Biochemist: The target is the bacterial ribonuclease VapC: MNVVDTSGWLAYFAGEPNAKHFAPALQTPQELVVPTVTLYEVFKVVLRESSESAALQAVAAMQKGTVVDLSPKLALAASKLSLQHALPMADAIILATAQAFEATLWTQDAHFKGLDGVKYVVKK
The starting nanobody, numbered sequentially along its chain, is: EVQLVESGGGLVQAGGSLRLSCAASGSISSALHVGWYRQAPGKQRVVVASITNGGVIFYSNSVKGRFTISRDNAKNTVYLQMNSLKPEDTAVYYCWLLGSDGSEYWGQGTQVTVSS

A model of the two together, with the target as the first chain:
């Protein structure tokens, strides 16, 4: 099972240098978990930086994975992770979701560097 | 192994147009991503435009509205239509392909020079 955070999705869609790092997780949609907060963040960024058409295409591609809403249980787990690791709210929700599915979290966001179950790559 | 060969570069006056082509030695229909990077003198290589196998298209802010990326899977060719060219578009343009196995492939580059 794999989770890609907002930073990884954006790098992939833009064709940035790290796109190749995230591509393997995205090619197995039956093993891909997508927190709803990640849809929100990707749509917002692409809508602002490109167009609504591009943003709709991006989230359509993301929804080929299994979309997971923020449940009460995940929200409480995310709150604990946020305090424990000094994570912003969205990052904590993404990490909590990855842990609930025993998934590998793929990211280029330094907030996750060194955490268990995280595959971190330095942004190029 | 995929080989990429760019063509269509050259010298053009500001406001002009060029169309770059990138011929691939193998099928591009299975590629995860295809695109164009550029490298201006003294600067790092940056993405200009790209398209995923799912059809998600990206343009950098500096070229949005002026450049159009397209692909022709039957001809194994990627295009970059460059309109309203500016001197700041002067760079070596590289074709880029991300293969289904995660391997990256790069062309040799084609020079685009825009004079004022």
């Amino acid at each position: 099972m794999n989770v890609v955070d907002t930073s990884g999705w954006l790098a992939y869609f833009a064709g940035e240098p790290n796109a190749k790092h995230f591509a393997p997780a995205l090619q197995t949609p039956q093993e891909l978990v997508v927190p709803t907060v990640t849809l929100y963040e990707v749509f917002k960024v692409v809508l602002r930086e490109s167009s609504e058409s591009a943003a709709l295409q991006a989230v359509a591609a993301m929804q080929k994975g299994t979309v997971v809403d923020l449940s009460p249980k995940l929200a409480l787990a995310a709150s604990k992770l946020s305090l424990q690791h000094a994570l912003p709210m969205a990052d904590a929700i993404i990490l909590a979701t990855a842990q609930a599915f025993e998934a590998t979290l793929w990211t280029q966001d330094a907030h996750f560097k060194g955490l268990d179950g995280v595959k971190y790559v330095v942004k190029k | 192994e995929v080989q990429l060969v760019e063509s269509g570069g050259g010298l053009v006056q500001a406001g002009g147009s060029l169309r770059l082509s990138c011929a691939a030695s193998g099928s591009i229909s299975s590629a995860l991503h295809v695109g164009w990077y550029r490298q201006a003198p003294g600067k790092q290589r940056v993405v200009v435009a790209s398209i995923t196998n799912g059809g998600v298209i990206f343009y950098s802010n500096s070229v949005k509205g002026r450049f159009t990326i397209s692909r022709d899977n039957a001809k194994n060719t990627v295009y970059l239509q460059m309109n309203s060219l500016k001197p700041e578009d002067t760079a070596v343009y590289y074709c880029w392909l991300l293969g289904s196995d995660g391997s990256e492939y790069w062309g040799q580059g084609t020079q685009v020079t825009v004079s004022s």

Structural biologist: The structures and binding changes all come from computational predictions, not measurements.

Biochemist: How would you describe the impact of the binder substitutions Gly55→Glu and Leu98→Asn?

Structural biologist: Strongly negative, by prediction. Binder Leu98 rests against target Lys20, and Gly55 grazes target Gln57. The variant cannot be placed reliably, but polar asparagine may suit lysine's hydrocarbon stem poorly.

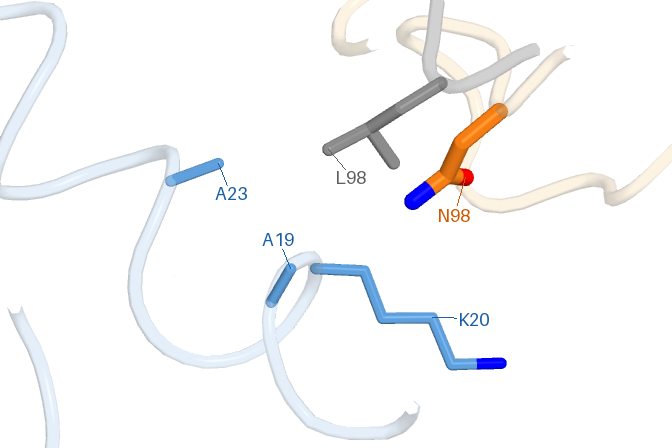
Leu98→Asn is shown near target Ala19, Lys20 and Ala23, with the old side chain gray, the new orange and target residues blue. In every panel, a dashed line is a polar contact in that particular model; the text follows the consensus of the predictions, so the two can differ.

Biochemist: Does binding rise after Leu32→Ile and Phe58→Glu?

Structural biologist: No, predicted binding falls sharply, and no dependable complex emerges. Binder Leu32 normally meets target Gln27, and Phe58 meets target Ala14, where a charge may be unwelcome.

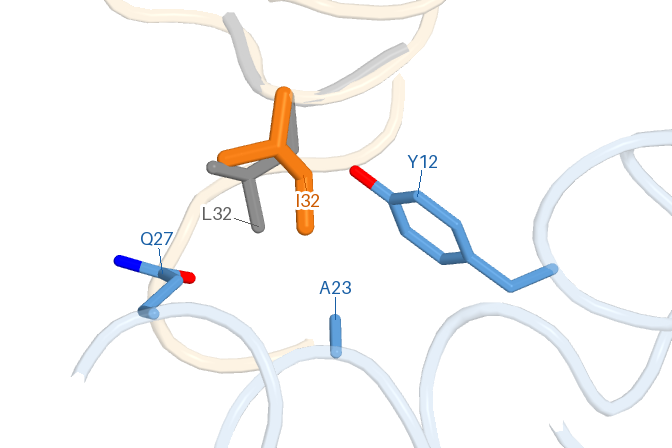
Leu32→Ile is overlaid on the parent's pose near target Tyr12, Ala23 and Gln27.

Biochemist: Where does the variant with His33→Ile and Ser100→Asn stand?

Structural biologist: Ahead in the predictions, so it becomes the parent sequence. In CDR1, Ile33 loses histidine's hydrogen bond to the target Tyr12 backbone but still lies against target Tyr12 and Gly15. Binder position 100 only brushes target Gln27, before and after. A nonpolar residue may fit position 33 better, though either substitution could be responsible.

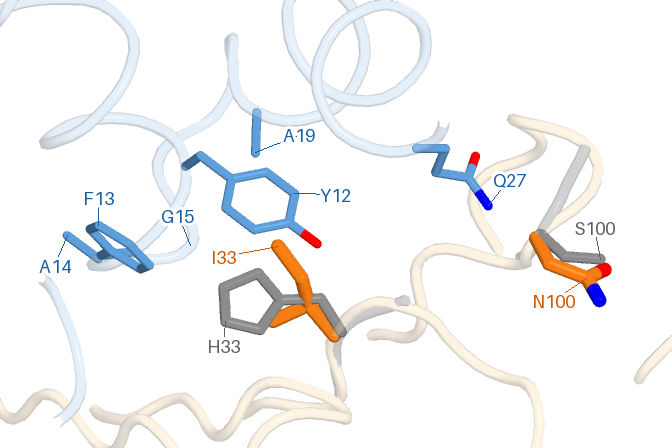
His33→Ile and Ser100→Asn appear with target Tyr12, Gly15 and Gln27.

Biochemist: Do Ile33→Leu and Ser50→Ala tend to improve or spoil binding?

Structural biologist: They are expected to spoil it badly, with no trustworthy placement. Alanine lacks the hydroxyl through which binder Ser50 can bond to the target Ala14 backbone, and leucine may fit differently against target Tyr12 and Gly15.

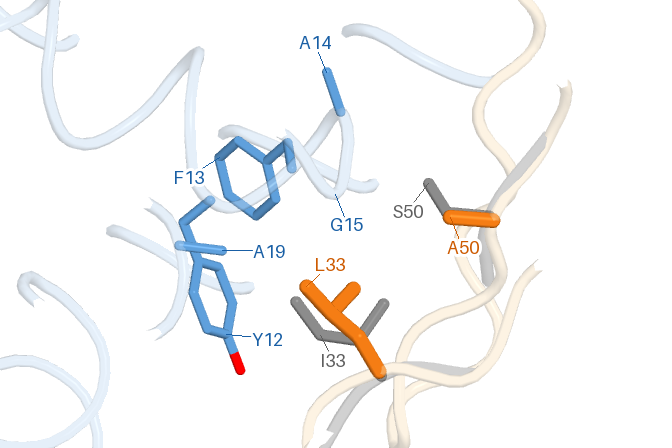
Ile33→Leu and Ser50→Ala are overlaid on the parent's pose near target Tyr12, Ala14 and Gly15.

Biochemist: Do Leu32→Met and Thr52→Ser leave the target bound more firmly?

Structural biologist: No, much less firmly, as modelled. Binder Met32 keeps target Gln27, adds Tyr12, Ala23 and Leu26, and forms a backbone hydrogen bond to Tyr12. However, binder position 52 shifts from target Phe13 to Tyr12, and binder Ile33 leaves target Gly15. Those losses may outweigh the additions.

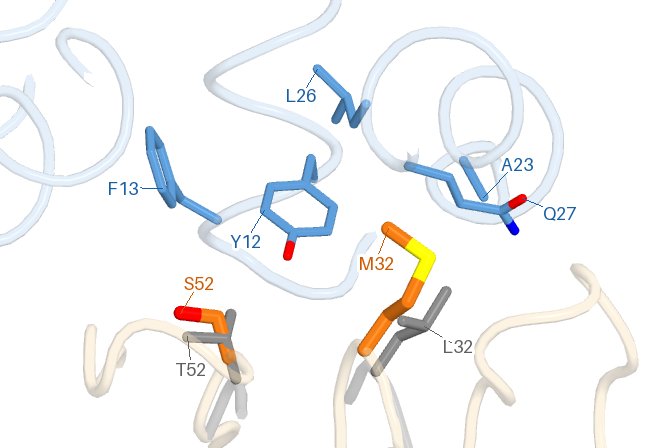
Leu32→Met and Thr52→Ser appear with target Tyr12, Phe13 and Gln27.

Biochemist: What is the impact of Asn53→Ser and Ile57→Asp?

Structural biologist: Positive, by prediction, and both enter the parent sequence. In CDR2, Ile57 only skims target Ala54, whereas Asp57 hydrogen-bonds to target Ser50 through both backbone and side chain. Binder Phe58 also gains target Glu49, while position 53 loses a faint contact with target Tyr12. The new bonds plausibly explain the gain.

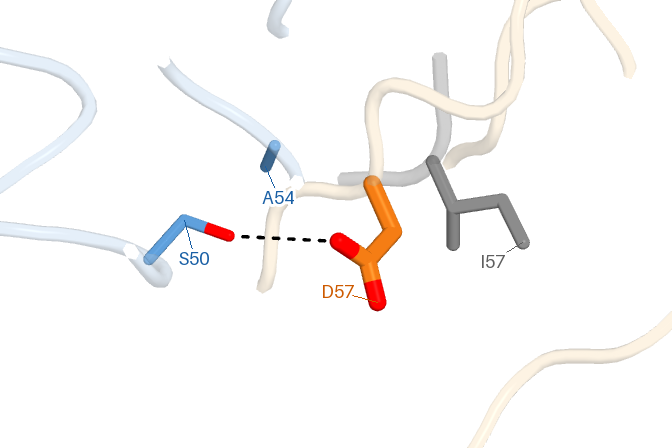
Ile57→Asp appears with target Ser50 and Ala54.

Biochemist: Does binding rise after Ser50→Asn and Glu104→Tyr?

Structural biologist: No, computed binding falls steeply, and the arrangement is uncertain. Neutral tyrosine cannot keep binder Glu104's salt bridge to target Lys20, and asparagine may alter the fit at target Ala14.

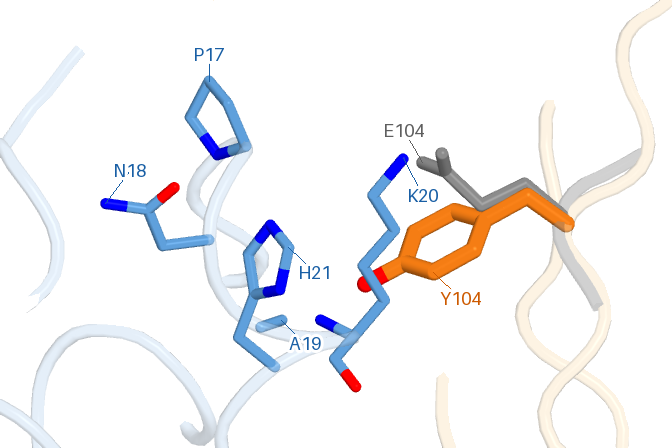
Glu104→Tyr is overlaid on the parent's pose near target Pro17 and Lys20.

Biochemist: Where does the variant with Gly54→Thr and Asp57→Leu stand?

Structural biologist: Behind the parent sequence in predicted binding. Binder Leu57 loses the hydrogen bonds to target Ser50, and Phe58 loses target Glu49. Binder Thr54 merely trades a glancing contact with target Gln57 for one with Ala61, probably too little to compensate.

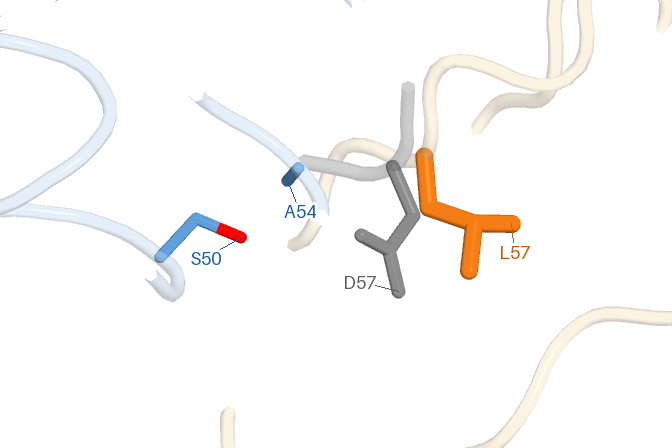
Asp57→Leu appears with target Ser50 and Ala54.

Biochemist: Do Gly55→Leu and Phe58→Tyr improve or spoil binding?

Structural biologist: They are predicted to spoil it severely, leaving no credible complex. Binder Phe58 nestles among target Phe13, Ala14, Val46 and Glu49, where an added hydroxyl may not fit. Replacing Gly55, near target Gln57, could also strain CDR2.

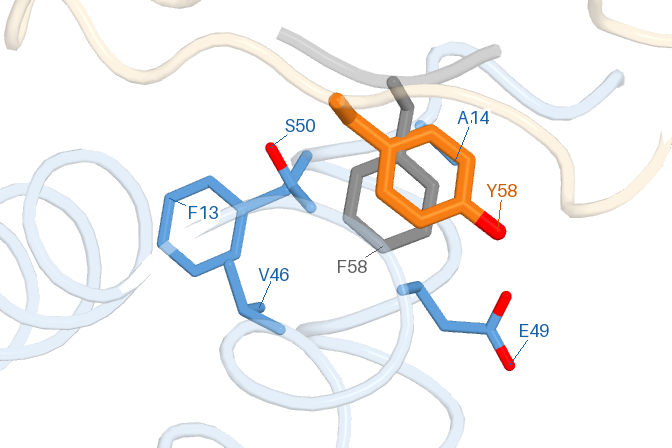
Phe58→Tyr appears with target Phe13, Ala14, Val46 and Glu49.

Biochemist: Is the target held more firmly with Leu32→Ser and Leu98→Gln?

Structural biologist: No, far less firmly in the model, which cannot settle on a placement. Binder Leu32 covers target Gln27, and Leu98 covers target Ala19 and Lys20. Polar replacements probably weaken that packing.

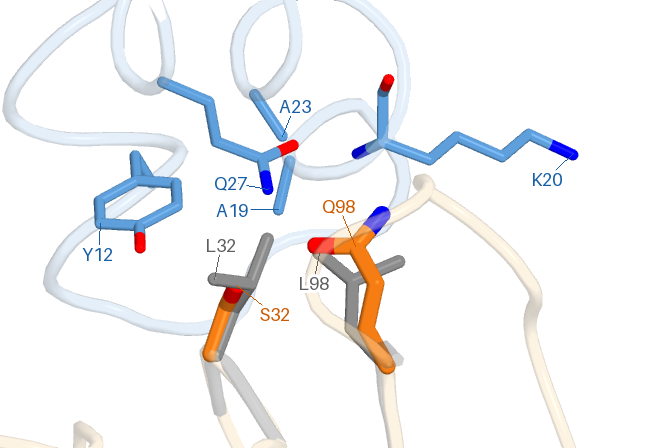
Leu32→Ser and Leu98→Gln are overlaid on the parent's pose near target Ala19, Lys20 and Gln27.

Biochemist: How would you describe the effect of Asp57→Ala and Leu98→Trp?

Structural biologist: Strongly negative, as computed, with no reliable structure. Alanine removes the side chain that bonds to target Ser50, and tryptophan may be too bulky beside target Ala19 and Lys20.

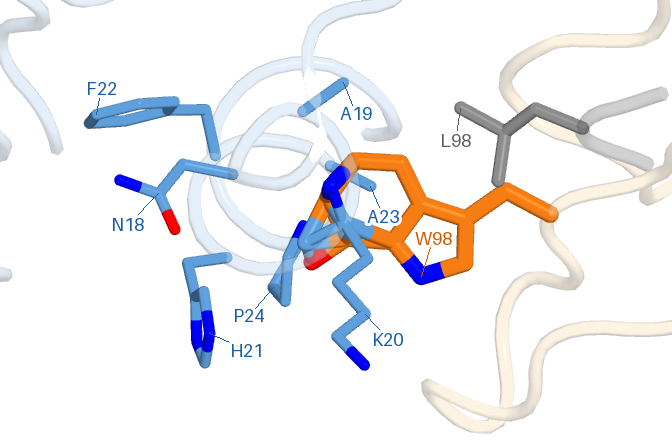
Leu98→Trp appears with target Ala19, Lys20 and Ala23.

Biochemist: Does binding rise after Gly54→Glu and Gly102→Thr?

Structural biologist: Yes, predicted binding rises, and both join the parent sequence. The glycines hardly reach target Gln57 and Lys20, respectively. Now Glu54 in CDR2 rests on target Ala61, and Thr102 in CDR3 on target Ala23 and Pro24. Both side chains seem to fill unused space along target helices.

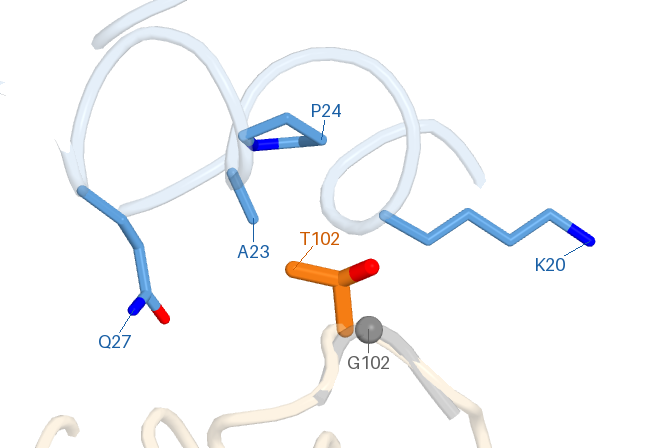
Gly102→Thr appears with target Lys20, Ala23 and Pro24.

Biochemist: Where do Leu98→Val and Asn100→Gly leave the binder?

Structural biologist: Far behind the parent sequence, by prediction. Shorter Val98 gives up close packing against target Ala19 and Lys20, and Gly100 loses a backbone hydrogen bond to target Gln27. Binder Thr52 and Glu54 gain target Tyr12, but contacts with target Gly15 and Val46 and a bond to target Ser50 disappear, suggesting the whole binder shifts.

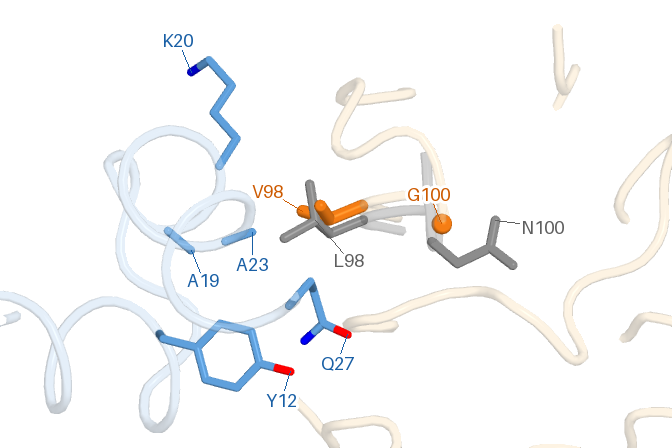
Leu98→Val and Asn100→Gly appear with target Ala19, Lys20 and Gln27.

Biochemist: Do Ser50→Asn and Asp57→Tyr help or harm binding?

Structural biologist: They are expected to harm it greatly. Yet binder Asn50 still bonds to the target Ala14 backbone. Binder Tyr57 loses the side-chain bond to target Ser50 but keeps the backbone one, bonds to target Ser51 and touches target Ala54. These contacts don't readily explain so large a drop.

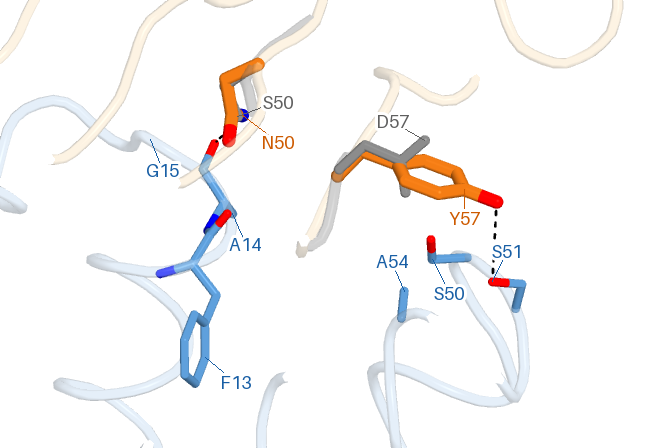
Ser50→Asn and Asp57→Tyr appear with target Ala14, Ser50, Ser51 and Ala54.

Biochemist: Do Ile33→Pro and Leu98→Ala give a firmer hold?

Structural biologist: No, the modelled hold is far weaker and the geometry unresolved. Proline may distort the binder backbone facing target Tyr12 and Gly15, while alanine probably falls short of target Ala19 and Lys20.

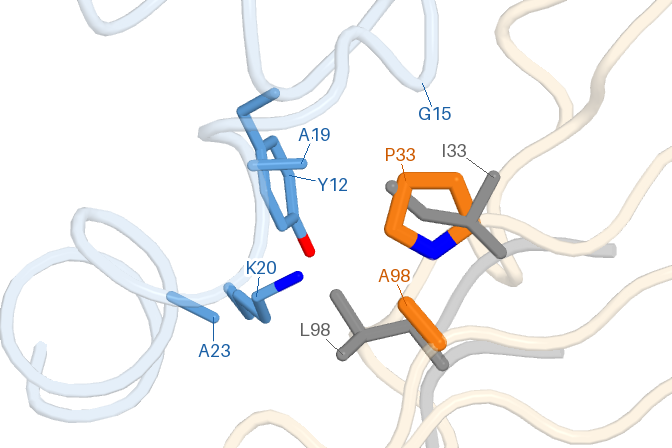
Ile33→Pro and Leu98→Ala appear with target Tyr12, Gly15, Ala19 and Lys20.

Biochemist: What is the impact of Asp57→Glu and Trp96→Glu?

Structural biologist: Very negative, by prediction, with no convincing placement. Binder Trp96 lies against target Gly15, and glutamate swaps that broad ring for a charge. Binder Glu57 stays acidic but may be too long to bond well with target Ser50.

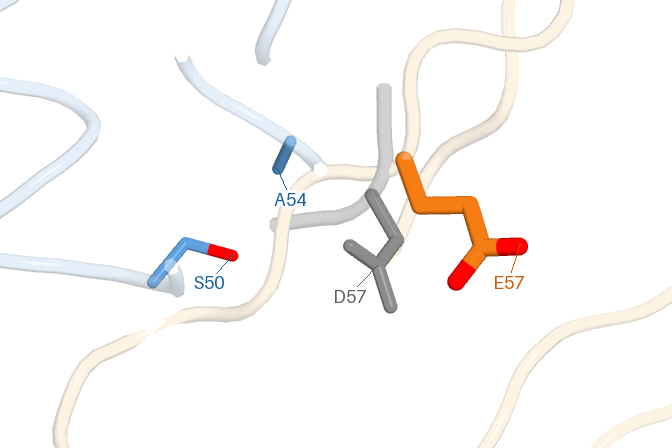
Asp57→Glu appears with target Ser50 and Ala54.

Biochemist: Does binding rise after Leu32→Tyr and Glu54→Gly?

Structural biologist: No, it is predicted to fall. Binder Tyr32 adds target Tyr12 and Ala23, and binder Lys64 settles against target Glu49. But Gly54 loses target Ala61, binder Asn100 its bond to target Gln27, and binder Thr102 its contact with target Ala23. The larger ring may displace CDR3.

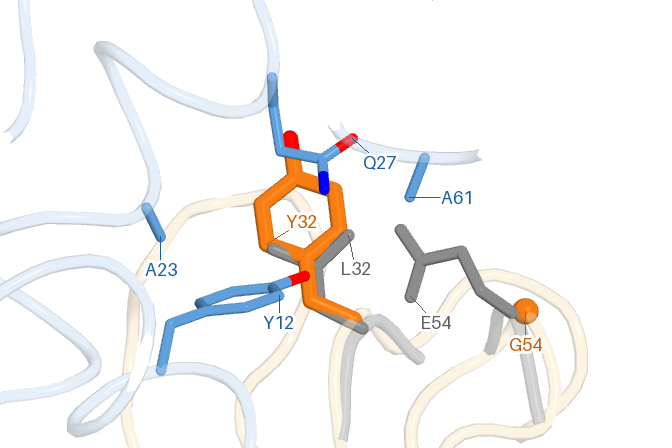
Leu32→Tyr and Glu54→Gly appear with target Tyr12, Ala23, Gln27 and Ala61.

Biochemist: Where does the variant with Leu32→Asp and Gly55→Arg stand?

Structural biologist: Far behind the parent sequence in the predictions, without a dependable structure. Aspartate replaces a nonpolar contact with target Gln27, and arginine may crowd the binder loop near target Gln57.

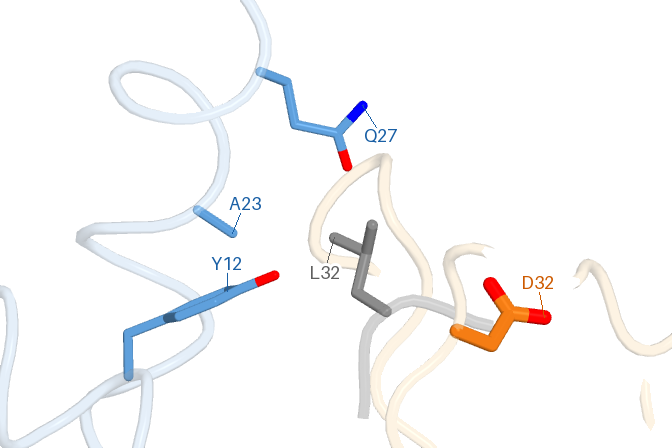
Leu32→Asp is overlaid on the parent's pose near target Tyr12, Ala23 and Gln27.

Biochemist: Which design is best overall?

Structural biologist: The one carrying His33→Ile, Asn53→Ser, Gly54→Glu, Ile57→Asp, Ser100→Asn and Gly102→Thr. It is predicted to bind far better than the starting nanobody, with a confidently modelled interface.

Its sequence is: EVQLVESGGGLVQAGGSLRLSCAASGSISSALIVGWYRQAPGKQRVVVASITSEGVDFYSNSVKGRFTISRDNAKNTVYLQMNSLKPEDTAVYYCWLLGNDTSEYWGQGTQVTVSS

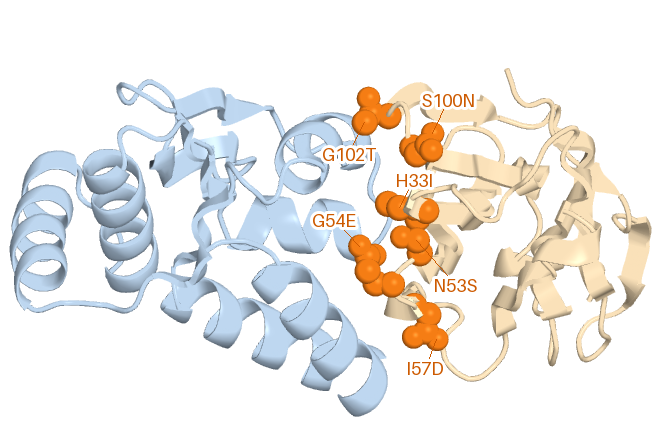
The final complex shows the target in pale blue and the binder in pale orange, with substituted side chains as orange spheres.

Biochemist: What does this target want from a binder?

Structural biologist: The predictions favor close packing around target Tyr12 to Gly15, supplied by binder Ile33, Thr52, Val56, Phe58 and Trp96, with the hydroxyls of binder Tyr37 and Ser50 bonding to that stretch's backbone. They favor leucines at binder positions 32 and 98, a short acid at 57 for target Ser50, and Glu104 opposite target Lys20. Binder Glu54, Asn100 and Thr102 extend the contact along the target's helices.

Because the substitutions come in pairs, individual credit and blame remain inferences. Still, every variant replacing binder Leu32, Ser50, Gly55, Asp57, Phe58 or Leu98 fares worse, even with similar side chains. The predictions favor keeping those residues, building on lightly engaged positions other than Gly55, and avoiding new contacts that displace established ones.